# Side-chain changes in a minibinder against a SUMF1/EgtB/PvdO family enzyme

The starting design was an 89-residue minibinder modelled against a SUMF1/EgtB/PvdO family nonheme iron enzyme from Bacillota.

Target: MERQTVEESDRKQRRDHIQEANGYRLPTEAEWEYAASGGQMSANYLYSGSNDANEVAWYWRNAGDQYLSGDWNWPAIENNHDRTQSVGSRKSNELGLYDMSGNVREWCWDWFEDTEYGSGLFRAVRGGGWMGDVVSSELTYRGKFEASGMGPDQGFRVVRNGD

Starting design: NFPNRIIIHHQPNPDNEETSKLPEILSEALSEAEDDEPSQSKAIKEAFIKFLKKYGDDLPEDIDDLSLEELLEILKKQGVQIPKTPVRQ

This is the structural model for those sequences.
């Protein structure tokens, strides 16, 4: 109790001292793609950090017990125990960022413009996830997902302006 | 054209099924937020607090007053995967 009260006071004082105007947010698609491509250090890879998806990405063929061949097949994927993998377990990209290709699809700020339904229903998702194939993990692939949707390979990352 | 620094945090943790609930709670909070940075930042903070109150252990009494950075450290301790953030690259 007493030790926690001291820690609480110390945390509050640090917040007051270093409080900034900038907050955290979802990246825009442009920000996401710039980071995934390696930014100023870009080597112009197909995936984030490599032209070989197996070096940098977890996707349906490699996210389970063994490497799956053949066509995409849910029973085979399920029986292989495919799942989200630990972050940073593949090679990083040119900026030292991990898992921007594969593992989980990542929410972006942008609403995805849908010609049937317009904006406001789907958000953009980038990077592809472990349930998908390598095409969805390419740097330029633009996915969409219902704004309130859920999925086993859905996640996010947040950004803040550096100033 | 872009911010010089990006702080990036990634989840869920395959060894902790509860962490898969954070993207769900976040998605719900963001769907109700105004389309601006302060509103989104507030929604993210509220989602993190909501997740921690429901699924976390040994939470500090001042959790509602914590900064996003402090909340991220607690999330890491609760099993949310947060990769190292690159700086100045």
């Amino acid at each position: 109790m007493e030790r926690q009260t001291v820690e609480e006071s110390d945390r509050k004082q640090r917040r007051d001292h270093i409080q900034e105007a900038n907050g955290y947010r979802l990246p825009t698609e442009a920000e996401w793609e710039y980071a995934a491509s390696g930014g100023q250090m870009s080597a112009n890879y197909l995936y984030s950090g490599s032209n070989d998806a197996n070096e940098v990405a977890w996707y349906w063929r490699n996210a389970g017990d063994q490497y799956l061949s053949g066509d995409w097949n849910w029973p085979a994927i399920e029986n292989n125990h495919d799942r989200t993998q630990s972050v940073g377990s593949r090679k990083s990209n040119e900026l030292g960022l991990y898992d921007m290709s594969g593992n989980v699809r990542e929410w972006c700020w942008d609403w995805f413009e849908d010609t049937e339904y317009g904006s406001g229903l789907f958000r953009a998702v980038r990077g592809g996830g472990w349930m998908g194939d390598v095409v969805s993990s390419e740097l330029t692939y633009r996915g969409k997902f219902e704004a309130s949707g859920m999925g086993p390979d859905q996640g996010f990352r947040v950004v803040r302006n550096g100033d | 054209n872009f911010p010089n620094r990006i702080i990036i945090h990634h989840q869920p943790n395959p060894d902790n099924e509860e962490t898969s609930k954070l993207p769900e709670i976040l998605s719900e909070a963001l769907s109700e937020a105004e389309d601006d940075e302060p509103s989104q930042s507030k929604a993210i903070k509220e989602a993190f607090i909501k997740f921690l109150k429901k699924y976390g252990d040994d939470l500090p009494e001042d959790i509602d007053d914590l900064s996003l950075e402090e909340l991220l450290e607690i999330l890491k301790k609760q099993g949310v995967q947060i990769p190292k953030t690159p700086v100045r690259q």

The binder's first helix lay across target Leu26, Trp107, Met150 and Phe156. Its second followed target Gly23 to Leu26, while its third helix and its strand met target Tyr24 and Arg160. Both terminal loops also reached the enzyme.

All structures were predicted, and effects on binding were computed from them, not measured. Each variant was compared with the reference, the best design up to that point.

## D65E

Binder Asp65 sat in a loop without a consistent target contact. With D65E made, predicted binding was comparable, and the starting design remained the reference. Glu65 found no partner either, so lengthening this acid probably mattered little.

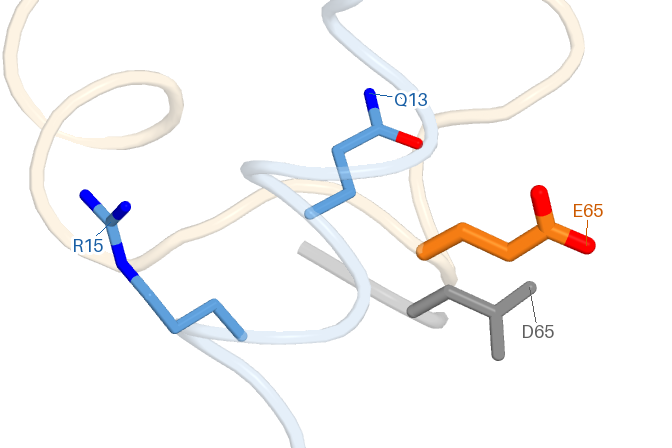
D65E near target Gln13 and Arg15, with the old side chain gray, the new one orange and target residues blue. Dashes in these pictures mark polar contacts in a single prediction; the description keeps to bonds found in a majority of the models.

## S27M

Ser27, in the binder's first helix, touched target Trp107 and hydrogen-bonded to the Ala147 backbone. According to the prediction, S27M made the binder better at holding the target, and it was kept. Met27 gave up the hydrogen bond but rested against both target Leu26 and Trp107. A longer, flexible, nonpolar side chain apparently suited this hydrophobic patch.

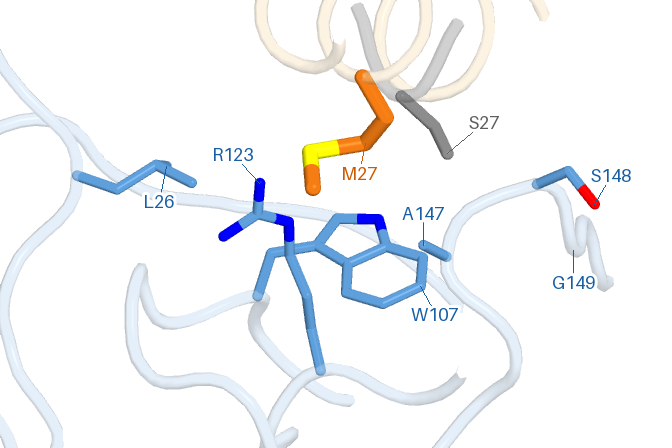
S27M with target Leu26, Trp107, Arg123 and Ala147 to Gly149.

## D35G

Binder loop residue Asp35 lay against target Trp109 and hydrogen-bonded to it. Relative to the reference, D35G seemed to leave modelled complex formation unaffected, and it was not kept. Gly35 only grazed the ring, suggesting that the aspartate's contacts were dispensable.

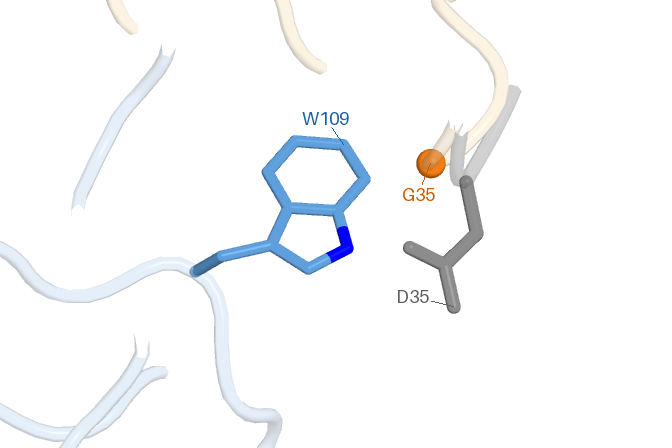
D35G beside target Trp109.

## E24W + D35L

Binder Glu24, in the first helix, touched target Met150, while Asp35 bonded to target Trp109. With E24W + D35L installed, the design was predicted to be an equivalent binder, so the reference stood. Trp24 retained the Met150 contact and hydrogen-bonded to the target Ser148 backbone; Leu35 met Trp109 without a hydrogen bond. Together, the larger nonpolar surfaces offered no evident advantage.

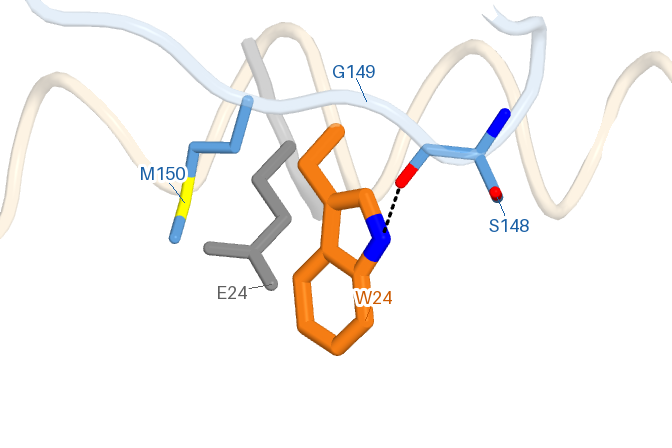
E24W with target Ser148, Gly149 and Met150.

## H10I

His10, just beyond the binder's strand, leaned on target Phe156 and shared a backbone hydrogen bond with it. Once H10I was made, binding was expected to be better, and this variant became the reference. Ile10 contacted both target Phe156 and Val158, whose nonpolar side chains probably preferred a branched hydrocarbon to a polar imidazole.

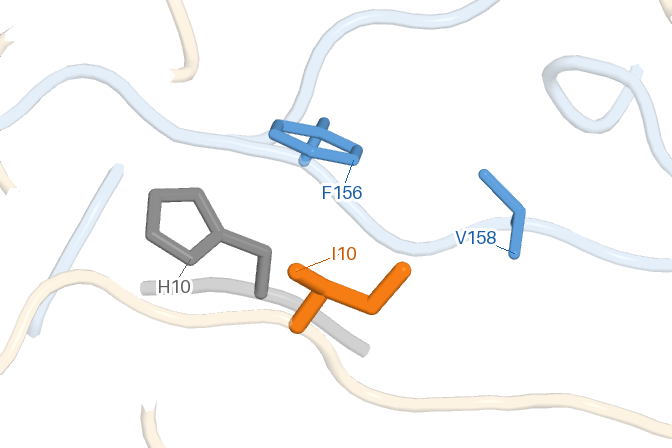
H10I with target Phe156 and Val158.

## P86W

Pro86, in the binder's C-terminal loop, rested on target Leu97. The prediction had P86W making the binder worse at holding the target, and proline stayed. Trp86 made no lasting contact, although binder Thr85 now touched Leu97. The indole may have been too bulky, or the loop may have needed proline's rigidity.

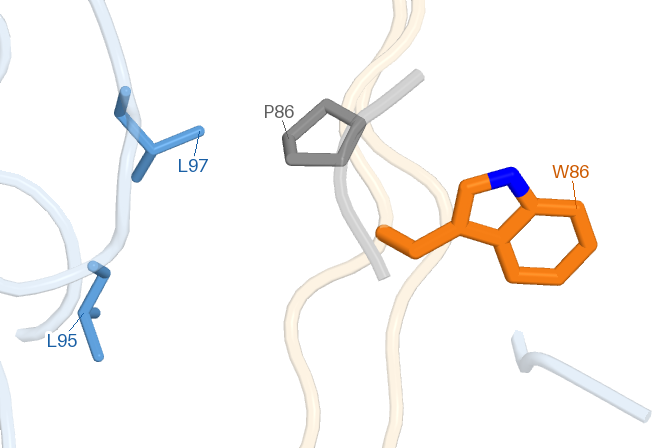
P86W with target Leu95 and Leu97.

## F2N

Phe2, in the binder's N-terminal loop, covered Ala30, Glu31 and Tyr34 on a target helix. Against the reference, F2N appeared to disfavor the predicted complex and was dropped. Asn2 held none of those contacts, presumably because a small amide could not replace the ring's broad nonpolar face.

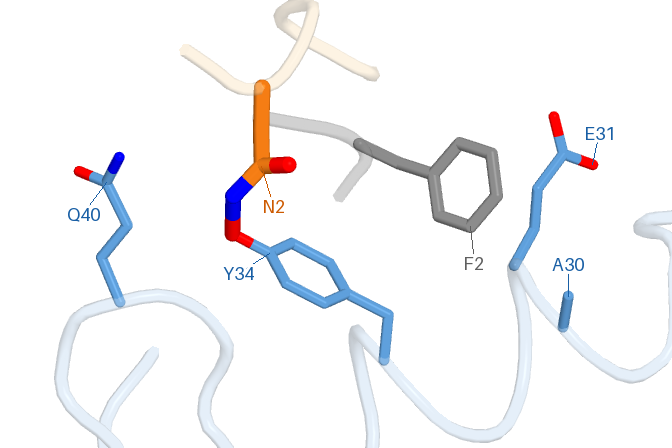
F2N with target Ala30, Glu31, Tyr34 and Gln40.

## P14G

Binder loop residue Pro14 touched target Arg83, Thr84 and Gln85, and its backbone hydrogen-bonded to Arg83. Carrying P14G, the design was computed to bind about equally well, leaving the reference unchanged. Gly14 lost the packing, but its backbone bonded to target Thr84, which may have compensated.

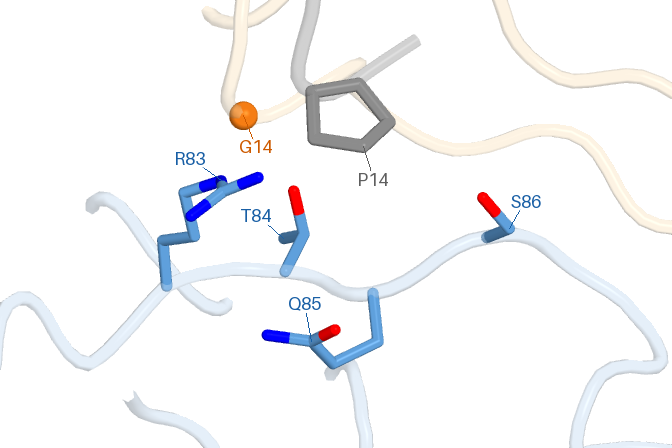
P14G with target Arg83 to Ser86.

## E34R

Glu34, in a binder loop, only brushed target Trp109. After E34R, predicted binding was comparable, and the change was set aside. Arg34 was just as peripheral, which probably explained why reversing the charge mattered so little.

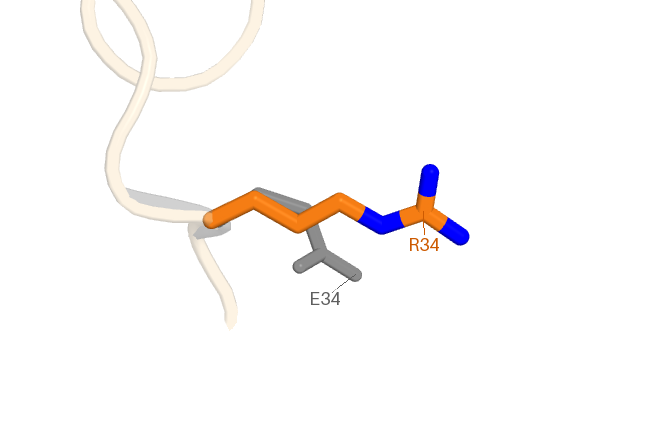
E34R, with no target residue near enough to be drawn.

## Q40D

Binder Gln40, in the second helix, lay against target Arg25 and Trp109 and hydrogen-bonded to the Leu26 backbone. In the prediction, Q40D weakened the binder's hold, so glutamine was retained. Asp40 merely skimmed target Tyr24, and binder Leu30 and Asp35 lost contact with Trp109. Shorter and lacking an amide donor, aspartate probably could not bridge this site.

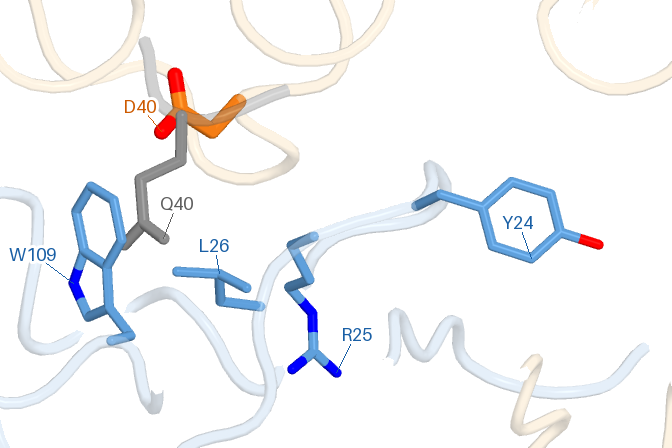
Q40D with target Tyr24, Arg25, Leu26 and Trp109.

## R5L + E37A

Arg5, on the binder's strand, formed a salt bridge with target Glu31, touched Val159, bonded to Asn161 and sat near the like charge of Arg25. Binder Glu37, in the second helix, touched target Gly23 and Arg25 and bonded to the Gly23 backbone. Relative to the reference, R5L + E37A seemed to favor complex formation in the model, and both changes were carried forward.

Leu5 touched target Glu31, Ala37 stayed on target Gly23, and binder Ile44 regained contact with target Tyr24. Relief of repulsion between the arginines may have outweighed the lost polar bonds, but neither change was tried alone.

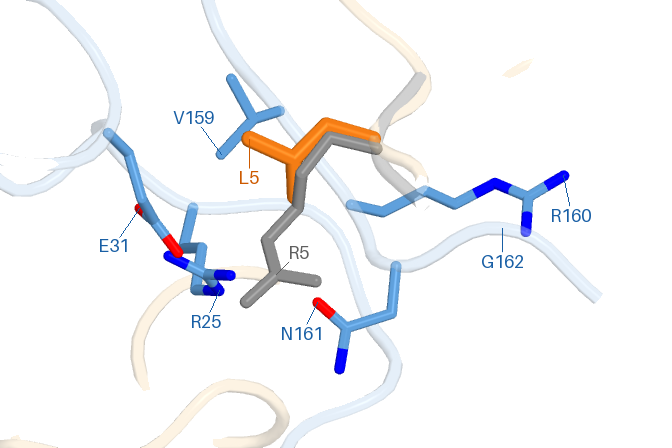
R5L with target Arg25, Glu31 and Val159 to Gly162.

## S67T

Binder loop residue Ser67 had no regular partner on the target. With S67T in place, an equivalent binder was predicted, and serine stayed. Thr67 was likewise unengaged, so its extra methyl presumably had nothing to meet.

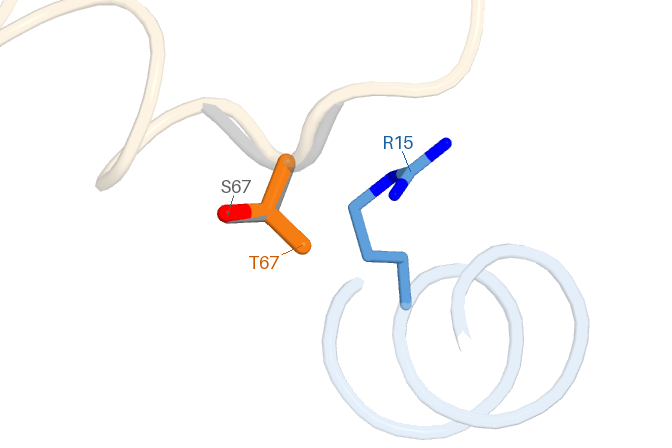
S67T near target Arg15, with the old binder overlaid on the new pose.

## I6E + Q40V

Ile6, on the binder's strand, paired its backbone with target Arg160 and touched Arg160 and Gly162. Binder Gln40 still engaged target Arg25, Leu26 and Trp109. When I6E + Q40V was made, binding was expected to be far poorer, and the pair was discarded.

Glu6 kept the pairing and added a salt bridge to target Arg160. Val40 still touched target Arg25 and Trp109 but could not hydrogen-bond to Leu26, and binder Ser41 lost its backbone pairing with target Tyr24. A loosened second helix was a plausible cause, although this variant could not separate the changes.

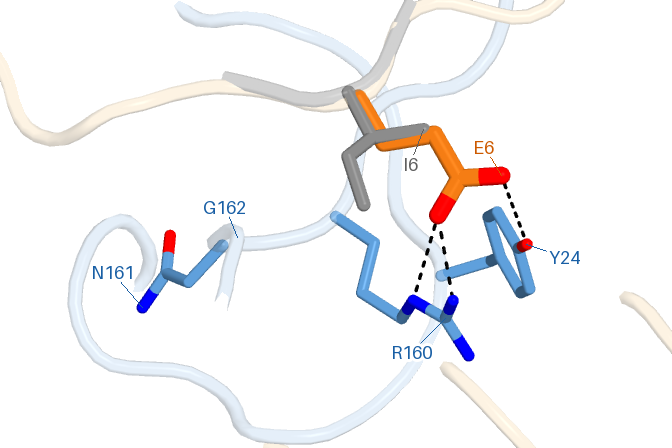
I6E with target Tyr24 and Arg160 to Gly162.

## I6E + S20L

Binder Ile6 lay on target Arg160 and Gly162, whereas Ser20, in the binder's first helix, had no stable contact. According to the prediction, I6E + S20L left the binder no better or worse at holding the target, and neither change was kept. Leu20 found no partner. Glu6 again formed its salt bridge, while binder Glu69 lost contact with target Tyr24. Tolerance of Glu6 here pointed to Q40V as the likelier cause of the preceding large loss.

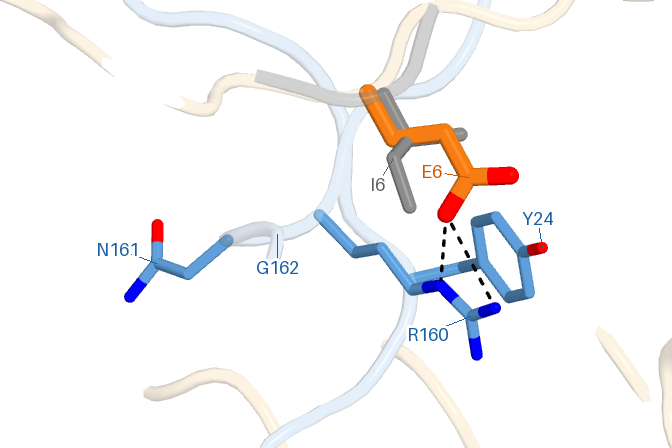
I6E beside target Tyr24, Arg160, Asn161 and Gly162.

## N1D + E24D

Binder Asn1 had no persistent contact, and Glu24 touched target Met150. Compared with the reference, N1D + E24D seemed neutral for predicted complex formation and was not adopted. Asp1 hydrogen-bonded to target Tyr34 and the target's own Gln40, while Asp24 stayed on Met150. Bonds at a flexible chain end may have gained little over bonds to water.

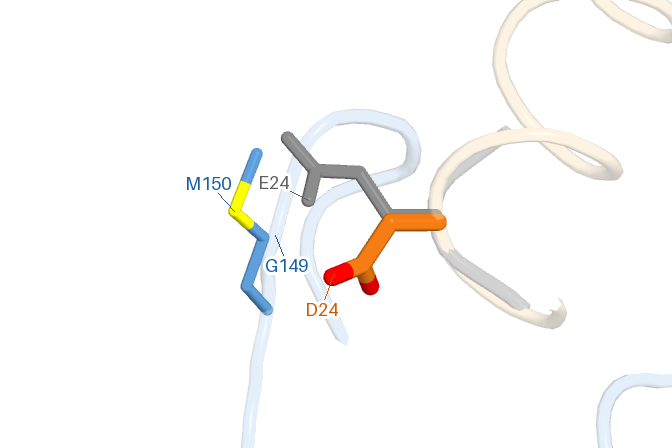
E24D with target Gly149 and Met150.

## A33W + P86F

In the binder's loops, Ala33 grazed target Trp109, and Pro86 rested on target Gly96 and Leu97. With A33W + P86F installed, the design was predicted to be a far inferior binder, and the reference stood. Trp33 made no dependable contact, and Phe86 only brushed target Gly162 and Asp163. As with P86W, an aromatic ring apparently failed to take proline's place, though A33W may have contributed.

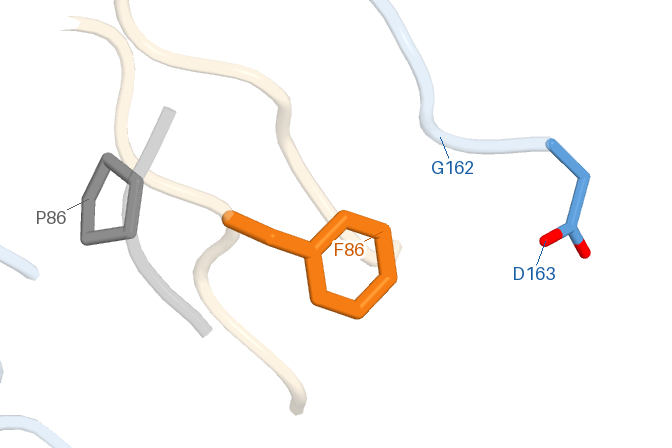
P86F near target Gly162 and Asp163, with the old binder overlaid on the new pose.

## The final design and the target's preferences

The best design combined S27M + H10I + R5L + E37A. Its predicted binding was far better than the starting design's, and its interface was modelled with confidence.

Final design: NFPNLIIIHIQPNPDNEETSKLPEILMEALSEAEDDAPSQSKAIKEAFIKFLKKYGDDLPEDIDDLSLEELLEILKKQGVQIPKTPVRQ

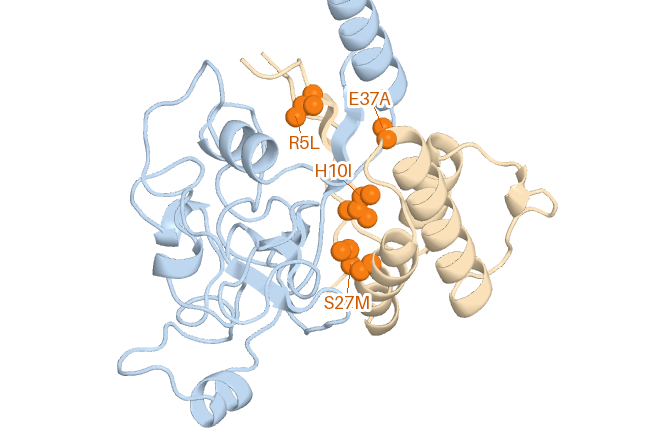
The whole final complex, with the target pale blue, the binder pale orange and side chains differing from the start as orange spheres.

The predictions favored nonpolar side chains fitted to the target's hydrophobic patches: binder Met27 on target Leu26 and Trp107, Ile10 on target Phe156 and Val158, and Phe2 on the target helix bearing Tyr34. They also favored binder Leu5 and Ala37, as a pair, over the charged originals.

The favored design gripped the target's backbone as well. Binder residues 4, 6, 8 and 10 paired with target Gly162, Arg160, Val158 and Phe156, and binder position 40 appeared to need glutamine's reach and amide to bond to target Leu26.

The predictions argued against shortening binder Gln40, replacing Phe2 with a small polar residue, or exchanging Pro86 for a bulky aromatic. Variants with new polar bonds at binder positions 1, 6 and 24 brought no predicted gain, nor did the changes tried at positions 14, 34, 35, 65 and 67.